# Nanobody substitutions at the surface of UPF0738 protein AMD01_00695

The target is AMD01_00695, a UPF0738 family protein from Bacillaceae, and the binder is a nanobody (VHH).

Target sequence: MQKRIEVKKSHSDQDTVYLTSELFDGEITQASATGQMITDSDHVSFIYLVDINDQFTYVSLTKEVWPHLKEVLTHNKNVKLTINDTEIELPGVKEELSYLVENIEGNANYGDDMVNEVERVFLDKEEQ

Starting nanobody: QVQLVETGGGLVQPGGSLRLSCTASGFTFGNYIMNWVRQAPGKGLEWLSSILRNGGASLYADSVKGRFTISRDNAKNTLYLQMNSLQPDDTAVYFCAKSATNDISRGMDYWGQGTQVTVSS

Co-folded model of the target and the binder:
Amino acid sequence: MQKRIEVKKSHSDQDTVYLTSELFDGEITQASATGQMITDSDHVSFIYLVDINDQFTYVSLTKEVWPHLKEVLTHNKNVKLTINDTEIELPGVKEELSYLVENIEGNANYGDDMVNEVERVFLDKEEQ
Amino acid sequence: QVQLVETGGGLVQPGGSLRLSCTASGFTFGNYIMNWVRQAPGKGLEWLSSILRNGGASLYADSVKGRFTISRDNAKNTLYLQMNSLQPDDTAVYFCAKSATNDISRGMDYWGQGTQVTVSS
């Protein structure tokens, strides 16, 4: 089972969205961003894969941070993630998130909750 | 029509290596997560590995981590599994499978027919 950490805290400035994760269990000897995103529709979240200590960790971007993620798309902001006391850049969020939003729109294979929330937040559609 | 065709199985001695291939058609291969799954005699399906769309991140079951390497060539619509240090309990039918979405909570919608790997002295 892949390790999973949740991101529920974010803030932004003019150029950057700052994400803060819950504590990672253990010491971080190295962390690097993969530039790749997937989804977890059961938890209504986007997943960014980060290599921590030579293992991939699912960084779960929960609904609380989606308004700031939208700013990445609309204002072309950079993304930084803090895990414990380590800060890394997350490249590729604009590209990956844009593709995922397009792939999810109207796609019942992702389940109603995921589709409805993605459409509401990222595509400005009304809730049912 | 989606098709996945596995090749490269066979008989190998313990400690040996095999490289499996899966040729895909009928969908845009580079848009989907691809997977290897196996079924040993008398057992259920065991997920082995997944590779993300552009090949930059790969996930492995603990049972094969360090011995197996998944890769893909999106220009050739081909998925690969390099299997090293094979042991008798790796004997199984190996399947290539397409994920239905880009979601970790959703399953696989198309499977190949499988290729037999037998590890035996």

Numbering is sequential along each chain and follows no antibody scheme. The target site combines strand residues (including Met37 to Asp40, Leu49, Phe56 and Tyr58), helical residues between Glu96 and Tyr110, and nearby loops. The nanobody's CDR3 pairs backbone to backbone with target Thr39, CDR2 spans target Phe56 and Glu96, and CDR1 reaches target Tyr99.

All structures and binding effects are model predictions, and experiments might disagree with them. Each mutant is built on and compared with the incumbent, the best design so far.

## CDR3 around target Ser41 and Tyr110

D103L is predicted to be severely deleterious. In the starting design, CDR3 Asp103 hydrogen-bonds to target Thr39 and Ser41, including the Ser41 backbone, despite lying near the like charge of target Asp40. Leucine removes that charge but cannot make side-chain hydrogen bonds, which probably matter more. The mutant cannot be placed reliably on the target, so its own contacts are unknown.

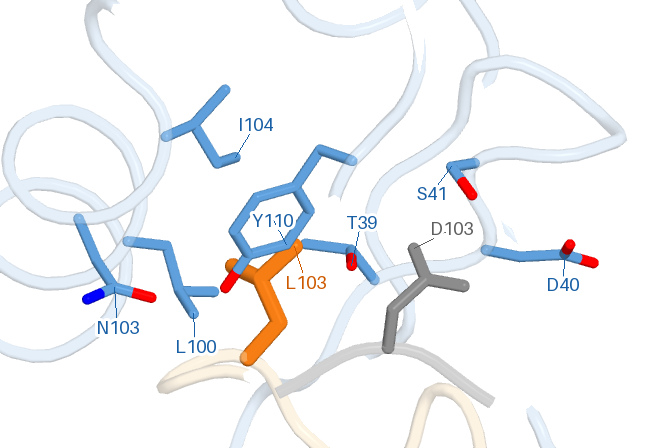
D103L is overlaid on the earlier design's pose near target Thr39, Asp40 and Ser41, with the old side chain gray, the new one orange and target residues blue. The close-ups each come from a single predicted structure, whose polar contacts are dashed; the discussion ignores those that don't recur across predictions.

Predicted affinity is essentially unchanged by T101G, and the starting design remains the incumbent. CDR3 Thr101 rests against target Asn109 and Tyr110, whereas glycine only grazes Tyr110. A new hydrogen bond from binder Ser105 to the backbone of target Asp42 may offset the lost packing.

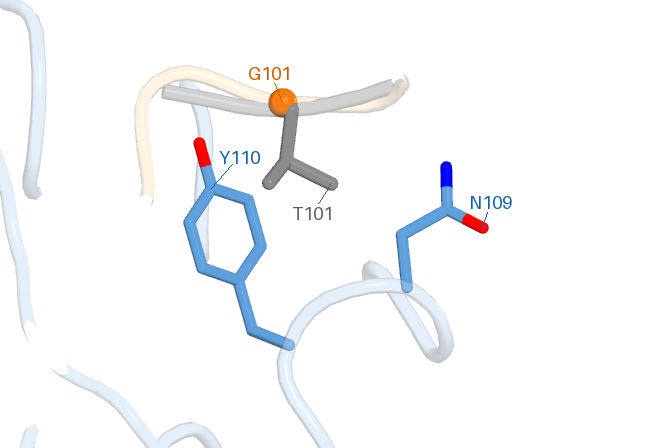
T101G is shown beside target Asn109 and Tyr110.

G56L/R106N is predicted to be neutral and is not carried forward. CDR3 Arg106 hydrogen-bonds to target Ser41 and the backbone of target Asn109 and Tyr110, while CDR2 Gly56 brushes target Gln36. Neither replacement holds a stable contact. Binder Ser105 also loses its contacts, but binder Asn54 gains packing against target Gln36, and binder Asp103 no longer sits close to the charge of target Asp40. Either these changes balance or the arginine contributes little.

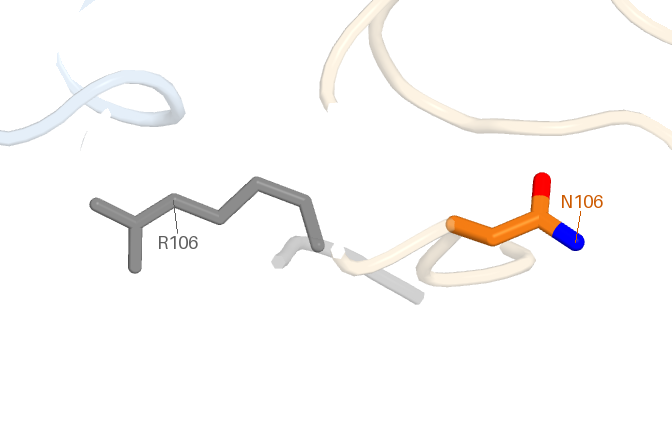
R106N is shown with the old binder overlaid on the new pose and no target residue near enough to draw.

## The loops facing target Phe56, Thr39 and Tyr99

A57V/T101I outperforms the starting design in silico and becomes the incumbent. CDR2 Ala57 touches only target Phe56, while the branched valine also reaches target Thr34 and Gln36. In CDR3, Ile101 keeps threonine's packing against target Asn109 and Tyr110 with a more hydrophobic side chain. Added nonpolar burial plausibly outweighs the contacts lost by binder Asp103 and Ser105, although neither substitution can be credited alone.

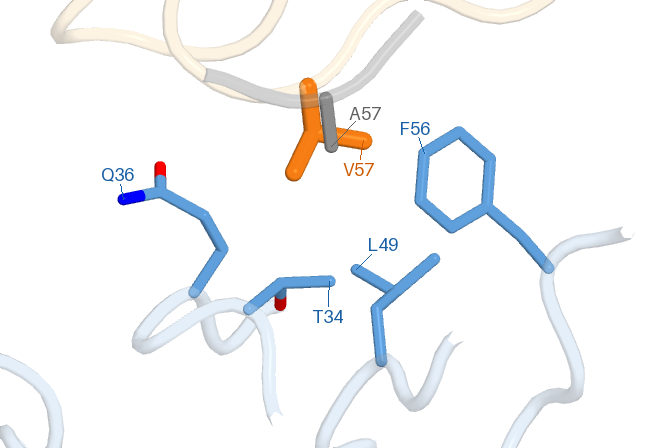
A57V is shown among target Thr34, Gln36, Leu49 and Phe56.

L59W is predicted to be tolerated, with no clear gain, and the incumbent stands. CDR2 Leu59 lies against target Phe56. The indole instead hydrogen-bonds to target Gln2 and meets target Leu49, apparently an even trade.

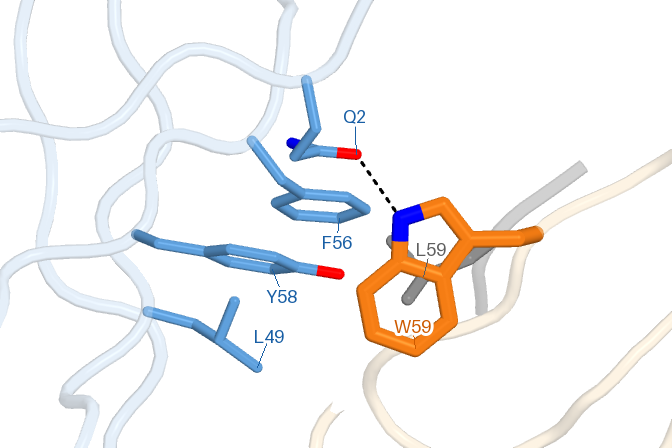
L59W is shown with target Gln2, Leu49, Phe56 and Tyr58.

With N102G/D103A, predicted affinity falls sharply. In the incumbent, CDR3 Asn102 bonds to the backbone of target Thr39 and also to target Tyr99, Asn103 and Tyr110, while binder Asp103 engages target Thr39 and Ser41. The mutant has no dependable modelled pose. Removing both polar side chains, and adding glycine's flexibility, probably undoes this anchor, but the separate effects are unresolved.

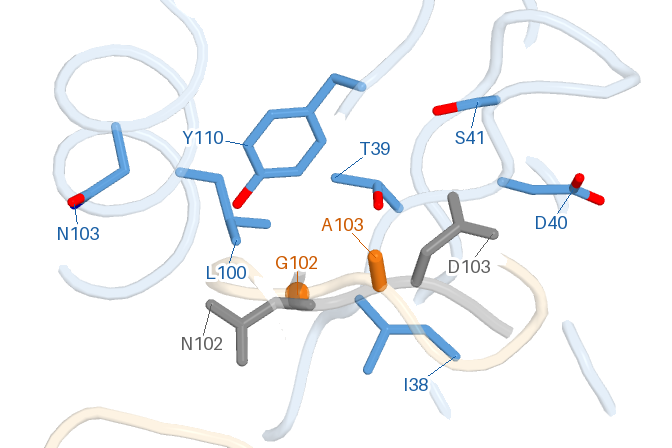
N102G/D103A is shown near target Thr39, Ser41, Asn103 and Tyr110.

N31G is predicted to be beneficial and joins the incumbent. CDR1 Asn31 both leans on target Tyr99 and hydrogen-bonds to it through the binder backbone. Glycine keeps only the bond, and binder Arg53 gains a hydrogen bond to the backbone of target Met37. Dropping the side chain may let the neighbouring loops settle more favorably.

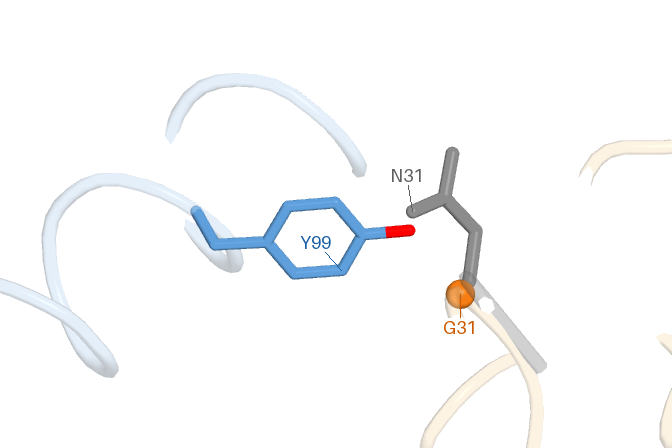
N31G is shown next to target Tyr99.

Predicted affinity rises with L59W/R106P, and both substitutions are carried forward. Binder Leu59 contacts target Gln2 and Phe56, and the broader tryptophan now covers target Leu49 and Tyr58 as well. Binder Asn54 moves its hydrogen bond from target Gln36 to Glu96. Binder Arg106 has no stable contact by this stage, nor does proline, which might act by stiffening CDR3. Because L59W alone is neutral in the earlier background, the gain may depend on binder Pro106, Gly31 or both.

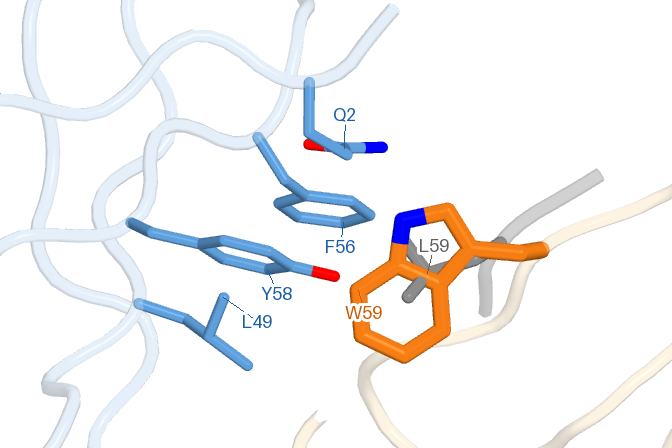
The L59W substitution of L59W/R106P is shown with target Gln2, Leu49, Phe56 and Tyr58.

## The strand surface and the adjoining helix

G31Q/L52K underperforms the incumbent in silico. Binder Gln31 keeps the backbone bond to target Tyr99 and adds packing there. CDR2 Leu52 sits on target Gln36, Ile38 and Leu49; lysine gives up Leu49 but touches target Met37, hydrogen-bonds to Gln36 and forms a salt bridge with target Glu96. Binder Val57 and Trp59 lose some packing, and binder Arg53 loses its bond to Met37. The new polar contacts may not repay these losses, though either substitution could be responsible.

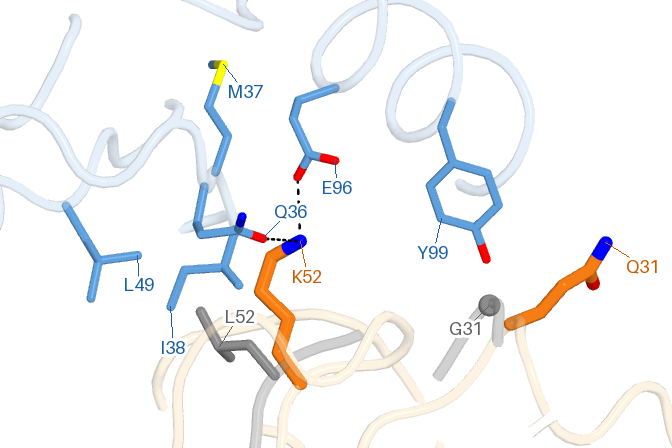
G31Q/L52K is shown with target Gln36, Ile38, Leu49, Glu96 and Tyr99.

V57A/I104L is predicted to be damaging and is set aside. Returning to alanine in CDR2 forfeits target Thr34 and Gln36. In CDR3, Leu104 preserves isoleucine's backbone pairing with target Thr39 and its packing against target Ile38, Asp40 and Tyr58, and it adds target Ile47. The contacts point toward the loss of valine, but a cost from leucine's different branching cannot be excluded.

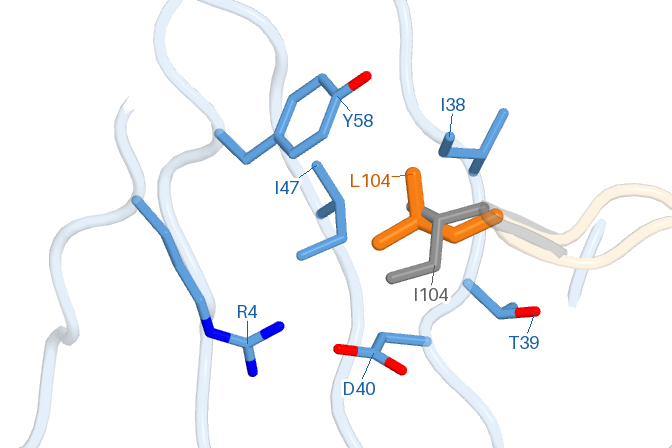
I104L is shown among target Ile38, Thr39, Asp40, Ile47 and Tyr58.

For G31W/V57M, predicted affinity falls steeply. Binder Trp31 lies against target Tyr99 and Glu102 but lacks the backbone bond to Tyr99. Binder Met57 retains target Phe56 and exchanges Thr34 and Gln36 for Leu49. Meanwhile, binder Leu52, Asn54 and Trp59 lose contact with target Ile38, Glu96 and Leu49, respectively. One or both larger side chains may be displacing their neighbours.

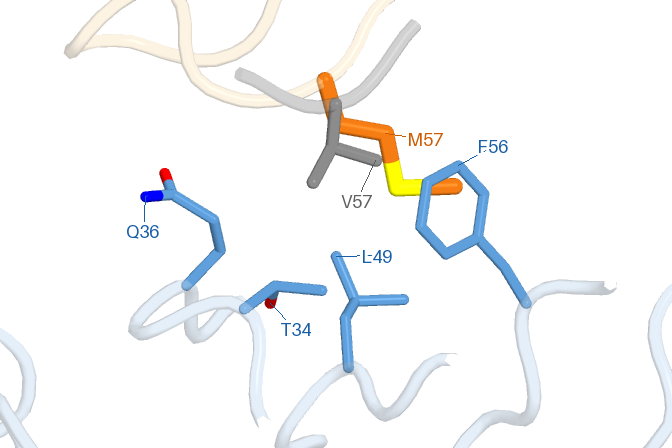
V57M is shown with target Thr34, Gln36, Leu49 and Phe56.

## The polar network around target Thr39

S58W/D103Y underperforms in silico by a wide margin. CDR2 position 58 makes only glancing contact with target Phe56 as either serine or tryptophan. Binder Tyr103 merely rests on target Ser41, without aspartate's hydrogen bonds to that residue and target Thr39. Their loss is the likelier cause, in keeping with D103L.

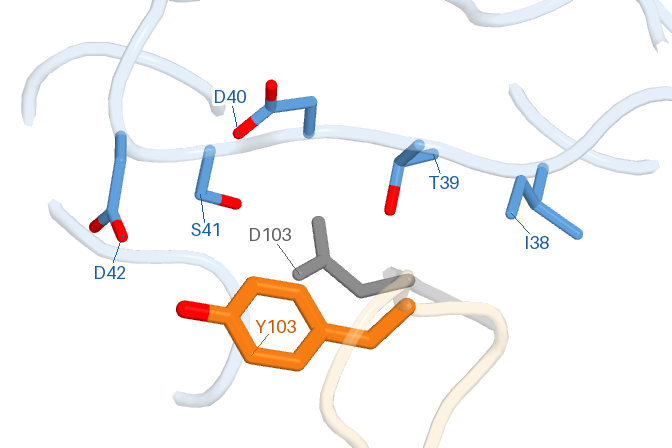
D103Y is shown along target Ile38 to Asp42.

G31A/N102F is predicted to be strongly deleterious. Binder Phe102 keeps the backbone-mediated bonds to target Thr39 and Tyr110, but replaces the hydrogen bond to target Asn103 with packing against target Tyr99, Leu100 and Asn103. Binder Ala31 loses its bond to Tyr99, and binder Arg53 and Asn54 lose theirs to target Met37 and Glu96. Extra aromatic contact seems a poor exchange for these polar interactions, although the substitutions are not separated.

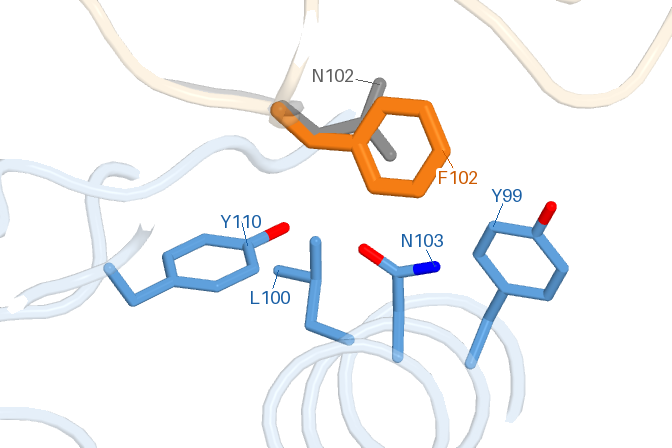
N102F is shown beside target Tyr99, Leu100, Asn103 and Tyr110.

## CDR1 and CDR2 at target Tyr99 and Glu96

Predicted affinity falls with G31L, so glycine stays. Leucine packs against target Tyr99 but loses the backbone hydrogen bond, and binder Asp103 stops packing against target Asp40. Together with N31G, this suggests that side-chain contact with Tyr99 is worth less here than glycine's small size or backbone freedom.

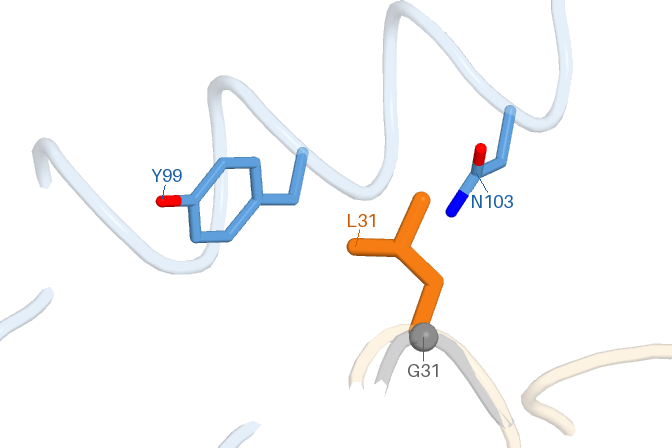
G31L is shown near target Tyr99 and Asn103.

L52H/R53K performs on a par with the incumbent in silico and is not adopted. Binder His52 trades packing against target Ile38 and Leu49 for hydrogen bonds to target Gln36, Glu96 and the Met37 backbone. Binder Lys53 loses arginine's bond to Met37 but keeps the salt bridge to Glu96 and contact with target Tyr99. Binder Asn54, Gly56 and Val57 also gain contacts with Gln36, so a polar arrangement appears able to stand in for the hydrophobic one.

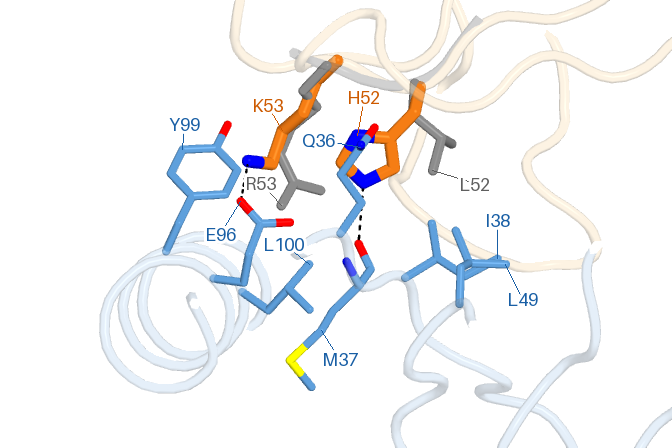
L52H/R53K is shown with target Gln36, Met37, Ile38, Leu49, Glu96 and Tyr99.

## The whole interface

The best design overall is N31G/A57V/L59W/T101I/R106P, which far outperforms the starting nanobody in silico and has a confidently modelled interface.

Final nanobody: QVQLVETGGGLVQPGGSLRLSCTASGFTFGGYIMNWVRQAPGKGLEWLSSILRNGGVSWYADSVKGRFTISRDNAKNTLYLQMNSLQPDDTAVYFCAKSAINDISPGMDYWGQGTQVTVSS

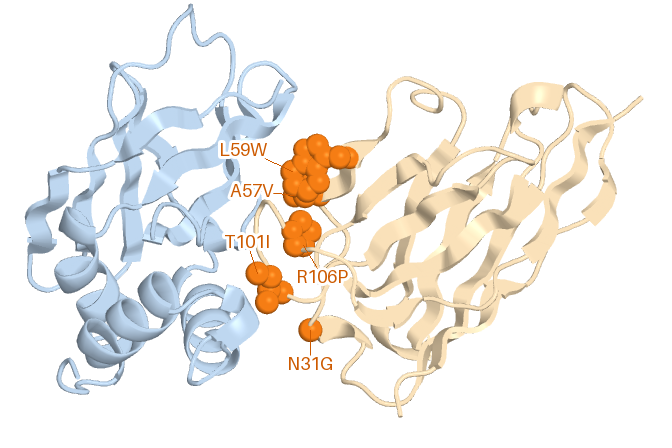
The final complex is shown with the target pale blue, the binder pale orange and side chains that differ from the start as orange spheres.

The predictions favor a CDR3 that pairs with the backbone of target Thr39. It carries short polar side chains, Asn102 and Asp103, which bond to target Asn103, Thr39 and Ser41, and an aliphatic Ile104 over target Ile38 and Tyr58. In CDR2, they favor a compact branched residue at 57 and, alongside binder Gly31 and Pro106, tryptophan at 59 across the target's Leu49, Phe56 and Tyr58 patch. Binder Leu52 with Arg53 and His52 with Lys53 fare similarly, both keeping a positive charge at target Glu96. Glycine is preferred at binder position 31, with its backbone bonded to target Tyr99, while binder positions 101 and 106 appear more permissive.

The predictions argue against replacing binder Asp103 with a hydrophobic residue or adding bulk at 31. On the less direct evidence of paired substitutions, they also disfavor removing binder Asn102, placing lysine at 52, and shrinking or lengthening Val57.